Shaping a minibinder against an HPt domain-containing protein

Our target was an HPt domain-containing protein from Chitinophaga, with this sequence: MSDALYQPRFEFDTRLDSSLYLTYEQNECYALVVFENYVASIQLKLAELEDAVSDKDVSKIDLLAHAHISTYNYVGLSHIAEIMREIRHRVNTYDWDHVKHLTEQARVQTEDASPIISQELERLQLFIKNNQL

The starting design was this 66-residue minibinder: NKVRKEFKVVTEAYEILDKTGVTDREEVFEFVMKELEENGFNVEEIRNDKALVGIIYLFIDQWLYR

Folding the sequences together gives this model.
């Protein structure tokens, strides 16, 4: 008896934060939409933050970094979400050297994660297609 | 796919929102819920889906600060 009741749950790449299982356990179509949005938009979103940092626009940096905490958490990049939290902390004390450094680290780590996230998106697409979700 | 259709409505709502100048996060959420209802989705069901609500807010925040 092949039981659709048990059947296969998407297994997220173990390099991504395990909180993805809580977020998407029964909702692989939700994961697909979020990962698609991330891949399509992350370069522009990070560029917007970088521009705000270059302009030393405290309020815009705070708003963008706040929004990006969820952006990164929803694709399991919690380490980068923590960089966003630290950017908020440092910008509120006008620690521009740290804000610049943290923003550069976020760029590097976002680029390092890019092939992982792109591969995960492809795996989600295939999983959903193969299970007729 | 129902989820793709829901998020198509969410993203299309942004064209209307641009014309209004609304920047309050909760007002944007309620407008999105209204658009979903007008497109035939069960918004009471959506409001009770914590994962879906969270993702809608994720998209709203990304739009507000673009």
């Amino acid at each position: 008896m092949s039981d659709a009741l048990y059947q296969p749950r998407f297994e997220f790449d173990t390099r991504l934060d395990s909180s993805l299982y809580l977020t998407y356990e029964q909702n692989e179509c939700y994961a697909l939409v979020v990962f698609e949005n991330y891949v399509a938009s992350i370069q522009l979103k990070l560029a917007e933050l970088e521009d705000a940092v270059s302009d030393k626009d405290v309020s815009k940096i705070d708003l963008l970094a706040h929004a990006h905490i969820s952006t990164y958490n929803y694709v399991g990049l919690s380490h980068i979400a923590e960089i966003m939290r630290e950017i908020r902390h440092r910008v509120n004390t006008y620690d521009w050297d740290h804000v610049k450094h943290l923003t550069e680290q976020a760029r590097v780590q976002t680029e390092d994660a890019s092939p992982i996230i792109s591969q995960e998106l492809e795996r989600l697409q295939l999983f959903i297609k193969n299970n007729q979700l | 796919n129902k989820v793709r259709k829901e998020f198509k409505v969410v993203t299309e709502a942004y064209e209307i929102l641009d014309k209004t100048g609304v920047t309050d996060r909760e007002e944007v959420f309620e407008f999105v819920m209204k658009e979903l209802e007008e497109n035939g989705f069960n918004v009471e069901e959506i409001r009770n889906d914590k994962a879906l609500v969270g993702i809608i807010y994720l998209f709203i925040d990304q739009w507000l600060y673009r």

Every structure here was predicted, and every verdict on binding was computed from those structures rather than measured.

We began with V3L, in the binder's first helix, where valine rested against the target's C29 and Y30. For this variant, predicted binding was far worse. No reliable complex emerged, so we can only infer that the longer leucine fitted poorly. The starting sequence remained the working design.

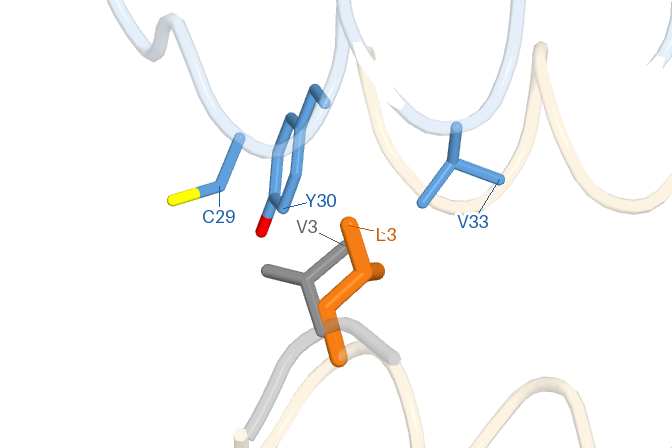
V3L beside target C29, Y30 and V33, with the old side chain gray, the new one orange and target residues blue. These views use one predicted model apiece and draw its polar contacts as dashes; the text counts only contacts that most of the models share.

Step two paired K8E, at a first-helix lysine with no lasting target contact, with I55L, at a fourth-helix isoleucine touching target Y30, V34 and Y74. Checked computationally, the pair looked like a major downgrade and was dropped. The binder could not be placed with confidence. Isoleucine's shape may have mattered, but so may the charge reversal.

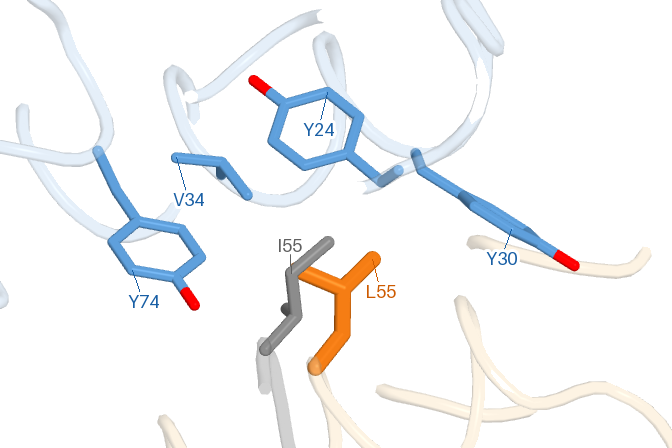
I55L among target Y24, Y30, V34 and Y74.

Next, the binder was modified through A51V, at a fourth-helix alanine lying against target Y30. Its predicted affinity fell sharply, and alanine stayed. The complex was too uncertain to read, but valine branches close to the backbone, which may have been awkward in this helix.

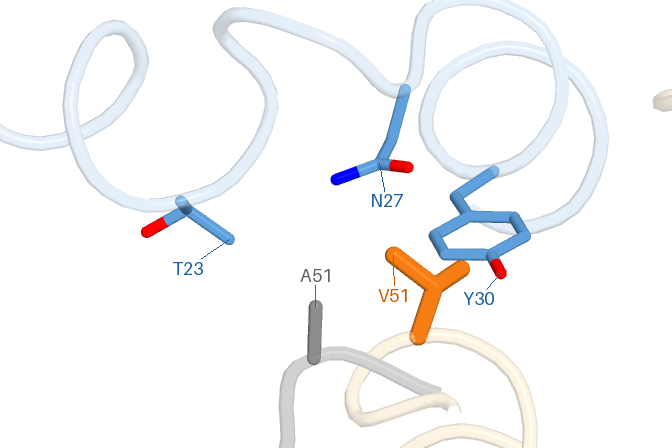
A51V laid onto the earlier design's pose, near target T23, N27 and Y30.

Step four was E6L, at a first-helix glutamate with no consistent target contact. The variant showed improved binding in the prediction and became the working design. Leucine made no consistent contact either, so the interface did not explain the gain. Perhaps it steadied the binder's own fold.

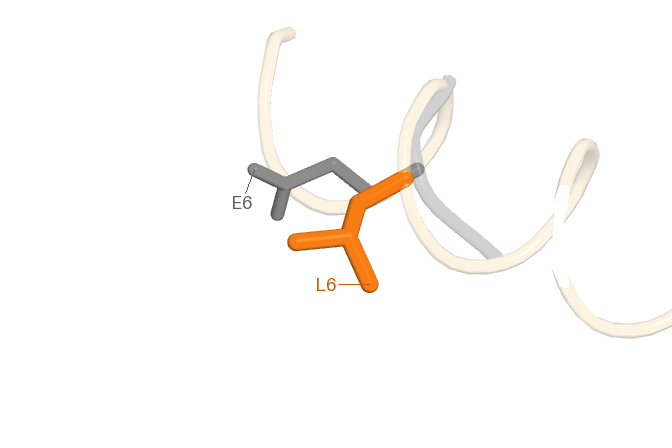
E6L, with no target residue close enough to draw.

Then came F7R, replacing a first-helix ring that leaned on target V33. This binder was expected to bind far less avidly than the working design and was set aside. Yet arginine still touched V33, hydrogen-bonded to its backbone and formed a salt bridge with target E36. Meanwhile, binder V3 lost target C29. The new polar contacts were apparently a poor trade for a nonpolar ring.

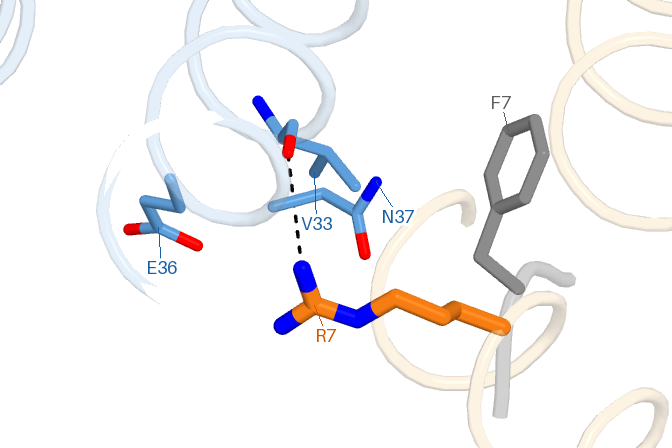
F7R beside target V33, E36 and N37.

Step six combined A51E, where alanine now touched target E25 and Y30, with R66F, where the terminal arginine grazed target K45, E48 and K60. Predicted affinity sank far below the working design's, and neither replacement was kept. No dependable arrangement was found. Repulsion from target E25 was plausible, but could not be separated from the effect of R66F.

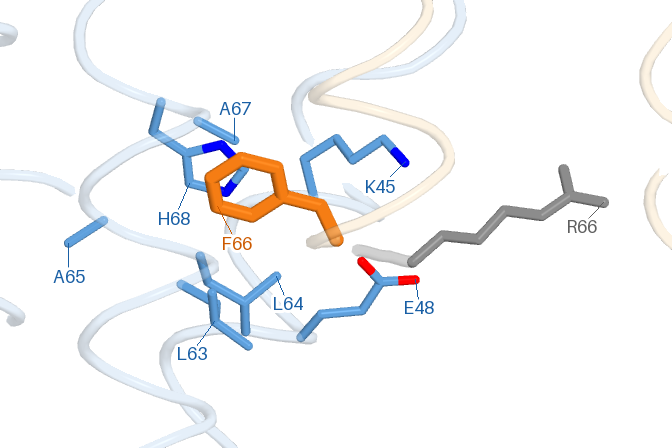
R66F laid onto the earlier design's pose, near target residues including K45, E48, L63 and L64.

Step seven joined V3R, at the valine against target C29 and Y30, with L58W, at a fourth-helix leucine against target S70 and Y74. For this variant, modelled binding was much worse, and we moved on without it. The binder's placement was uncertain, and either bulky newcomer might have crowded the interface.

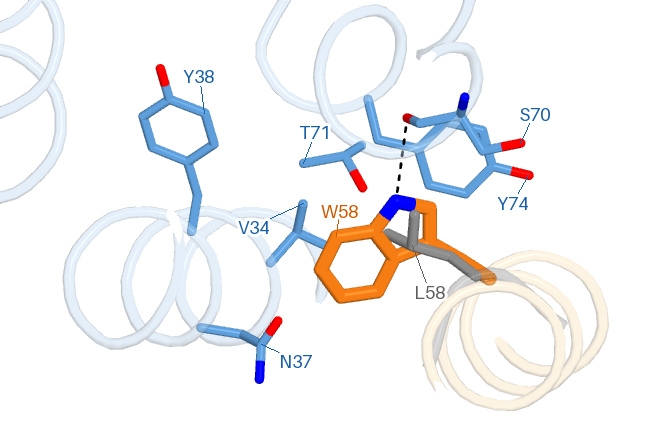
L58W among target residues including V34, S70, T71 and Y74.

Step eight, L58V, changed only that leucine on target S70 and Y74. In the calculation it looked like a downgrade, so leucine stayed. Valine kept Y74 but lost S70, suggesting that it was too short to span both.

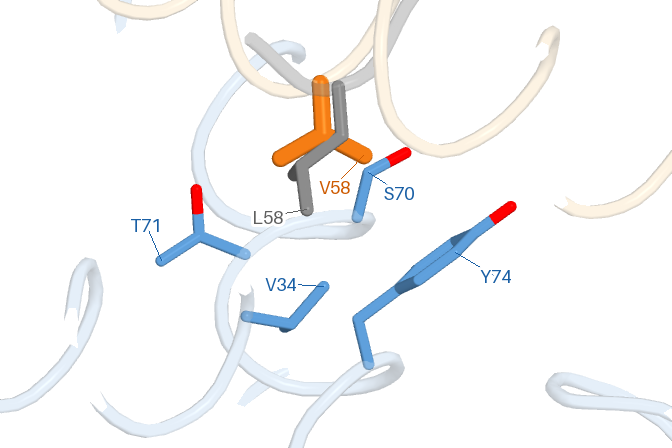
L58V near target V34, S70, T71 and Y74.

The binder was next modified through D49E and L52M. Both old residues touched target Y30, L52 from the fourth helix and D49 from a loop. The aspartate also hydrogen-bonded to Y30 and sat near the like charge of target E25. Computed affinity fell, and the pair was discarded. The Y30 contacts survived and the close approach to E25 disappeared, but binder Q62 lost its backbone hydrogen bond with target K45. The longer side chains may have shifted the helix.

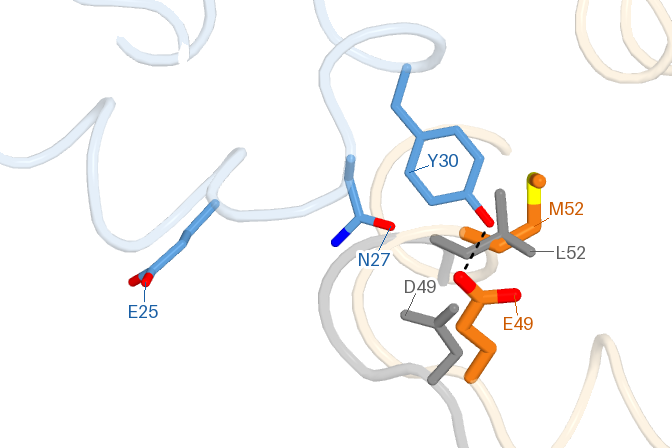
D49E and L52M near target E25, N27 and Y30.

Step ten, V3M, returned to the valine on target C29 and Y30. The variant showed reduced predicted binding and was not kept. Methionine reached both partners, so lost contacts were not the explanation. A compact side chain may simply have fitted better than a long, flexible one.

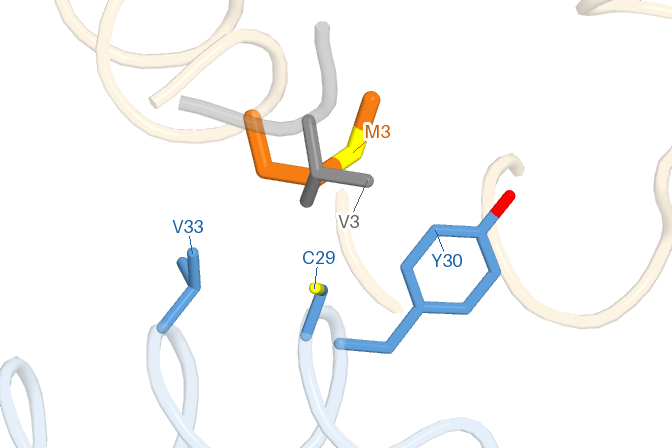
V3M beside target C29, Y30 and V33.

With F59L, we came to a fourth-helix ring that lay across target V33 and N37. This binder was expected to bind much less avidly than the working design, so phenylalanine stayed. Leucine held on to N37 alone, probably leaving the nonpolar V33 less well covered.

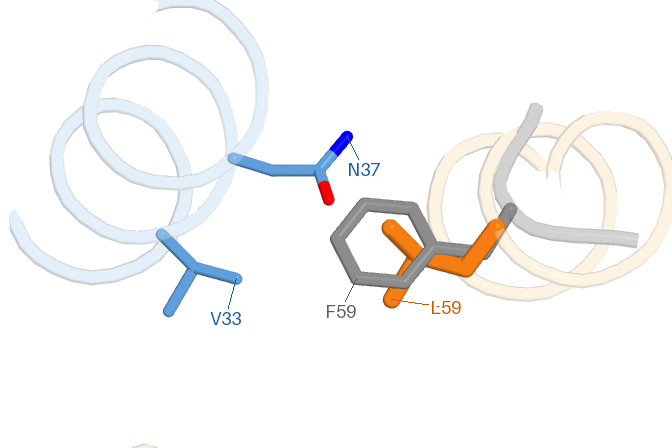
F59L beside target V33 and N37.

Step twelve made two fourth-helix replacements, L58R at the leucine on target S70 and Y74, and Y65T at a tyrosine on target L63. Modelled affinity dropped far below the working design's, and both were rejected. There was no trustworthy complex to inspect. Putting a charge in a packing position could have hurt, as could removing the ring.

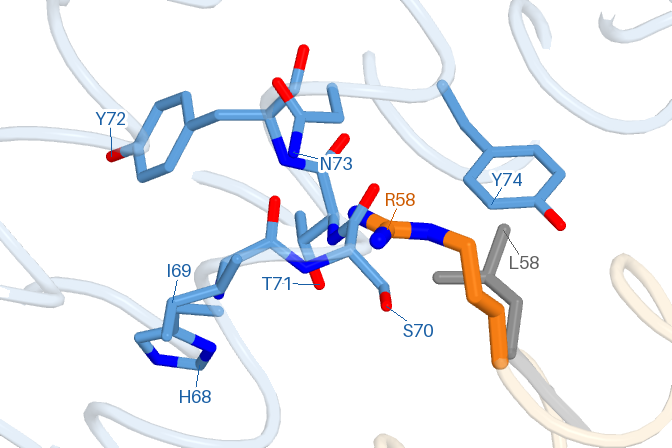
L58R laid onto the earlier design's pose, near target residues including S70, T71 and Y74.

Then came R4K and R66I. In the first helix, R4 formed a salt bridge with target E36, while R66 only brushed target K45, E48 and K60. For this variant, predicted binding was about the same, and the working design stood. Lysine merely skimmed target L32 and E36, isoleucine found no regular partner, and binder Q62 lost its backbone hydrogen bond with target K45. Those interactions may have been dispensable, or the replacements may have offset each other.

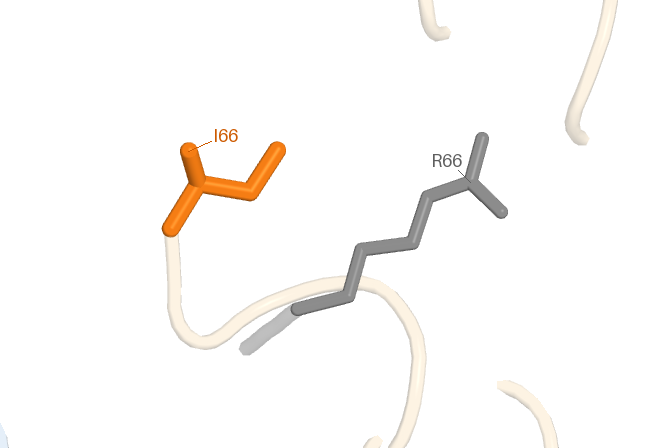
R66I, with the old binder laid onto the new pose and no target residue close enough to draw.

Step fourteen paired F7H, at the ring on target V33, with L52I, at the leucine on target Y30. Checked computationally, this looked like a severe downgrade and went no further. No convincing binding arrangement appeared. Histidine's polarity or isoleucine's different branching could have been responsible.

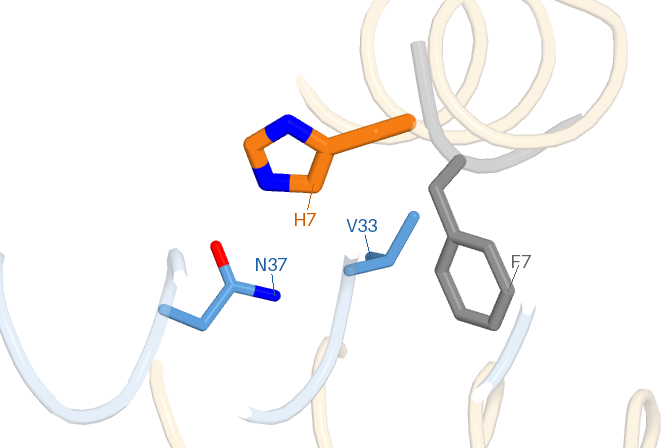
F7H beside target V33 and N37.

Next, the binder was modified through N1M and Q62E. The terminal asparagine grazed target C29 and L133. The glutamine, in the fourth helix, hydrogen-bonded to target N37 and T71 and lay against target K45, with a backbone hydrogen bond there too. Predicted affinity rose, and both replacements joined E6L in the working design. Methionine only brushed target Y30. Glutamate kept the N37 and T71 bonds and still lay against K45, but exchanged the backbone bond for a salt bridge. That charge pairing was the likelier cause, although neither replacement was tested alone.

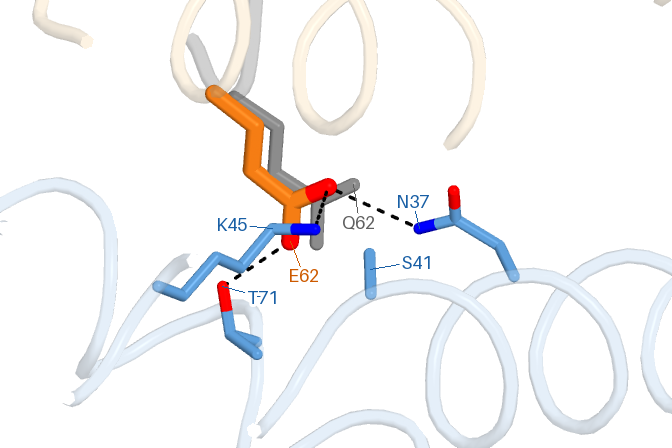
Q62E among target N37, S41, K45 and T71.

Step sixteen was A51L, at the alanine now touching target Y24 and Y30. The variant showed essentially unchanged binding in the prediction and was not adopted. Leucine kept both partners and added target Y21, while binder V3 lost target V33, perhaps cancelling the gain. Size alone therefore seemed unlikely to explain valine's earlier result here, though the surrounding design had changed.

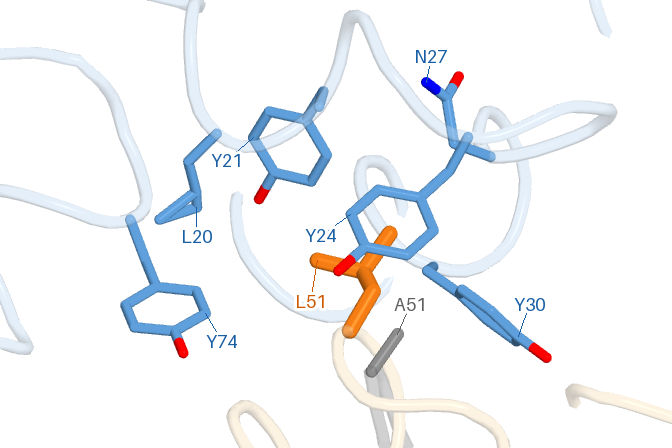
A51L among target residues including Y21, Y24 and Y30.

Step seventeen tried V3L on the current working design, whose valine touched target C29, Y30 and V33. This binder was expected to bind less avidly, and valine stayed. Leucine retained C29 and Y30 but lost V33, and binder I55 lost target Y74. Its extra length may have nudged the two surfaces out of register.

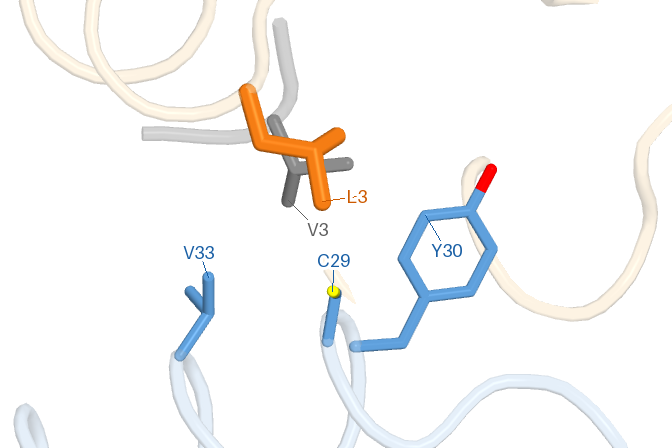
V3L in the later design, beside target C29, Y30 and V33.

The best design overall carried N1M, E6L and Q62E. Its interface was modelled with confidence, and it was predicted to bind far better than the start. Here is its sequence: MKVRKLFKVVTEAYEILDKTGVTDREEVFEFVMKELEENGFNVEEIRNDKALVGIIYLFIDEWLYR

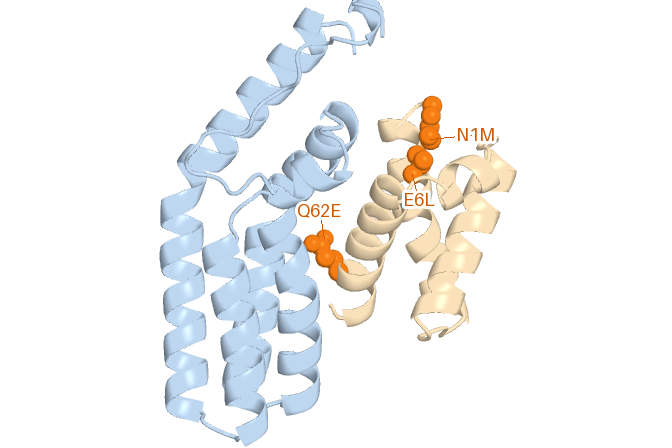
The whole final complex, with the target pale blue, the binder pale orange and side chains that differ from the start as orange spheres.

So what did this target want? The predictions favored a closely fitted, largely nonpolar binder face. Compact V3 lay on target C29, Y30 and V33, and the rings of F7 and F59 covered target V33. Binder A51, L52 and I55 gathered around target Y30, with D49 supplying a hydrogen bond, while L58 spanned target S70 and Y74, and Y65 met target L63. The evidence was clearest for binder positions 3, 7, 58 and 59, which were each changed alone.

Beside that face, the predictions favored a design with glutamate at binder position 62, meeting target N37, T71 and K45. Away from the contacts, they preferred leucine to glutamate at position 6. They argued against longer side chains at 3, giving up phenylalanine at 7 or 59, shortening 58, and valine at 51, where leucine was tolerated. Extra contacts alone did not ensure better predicted binding.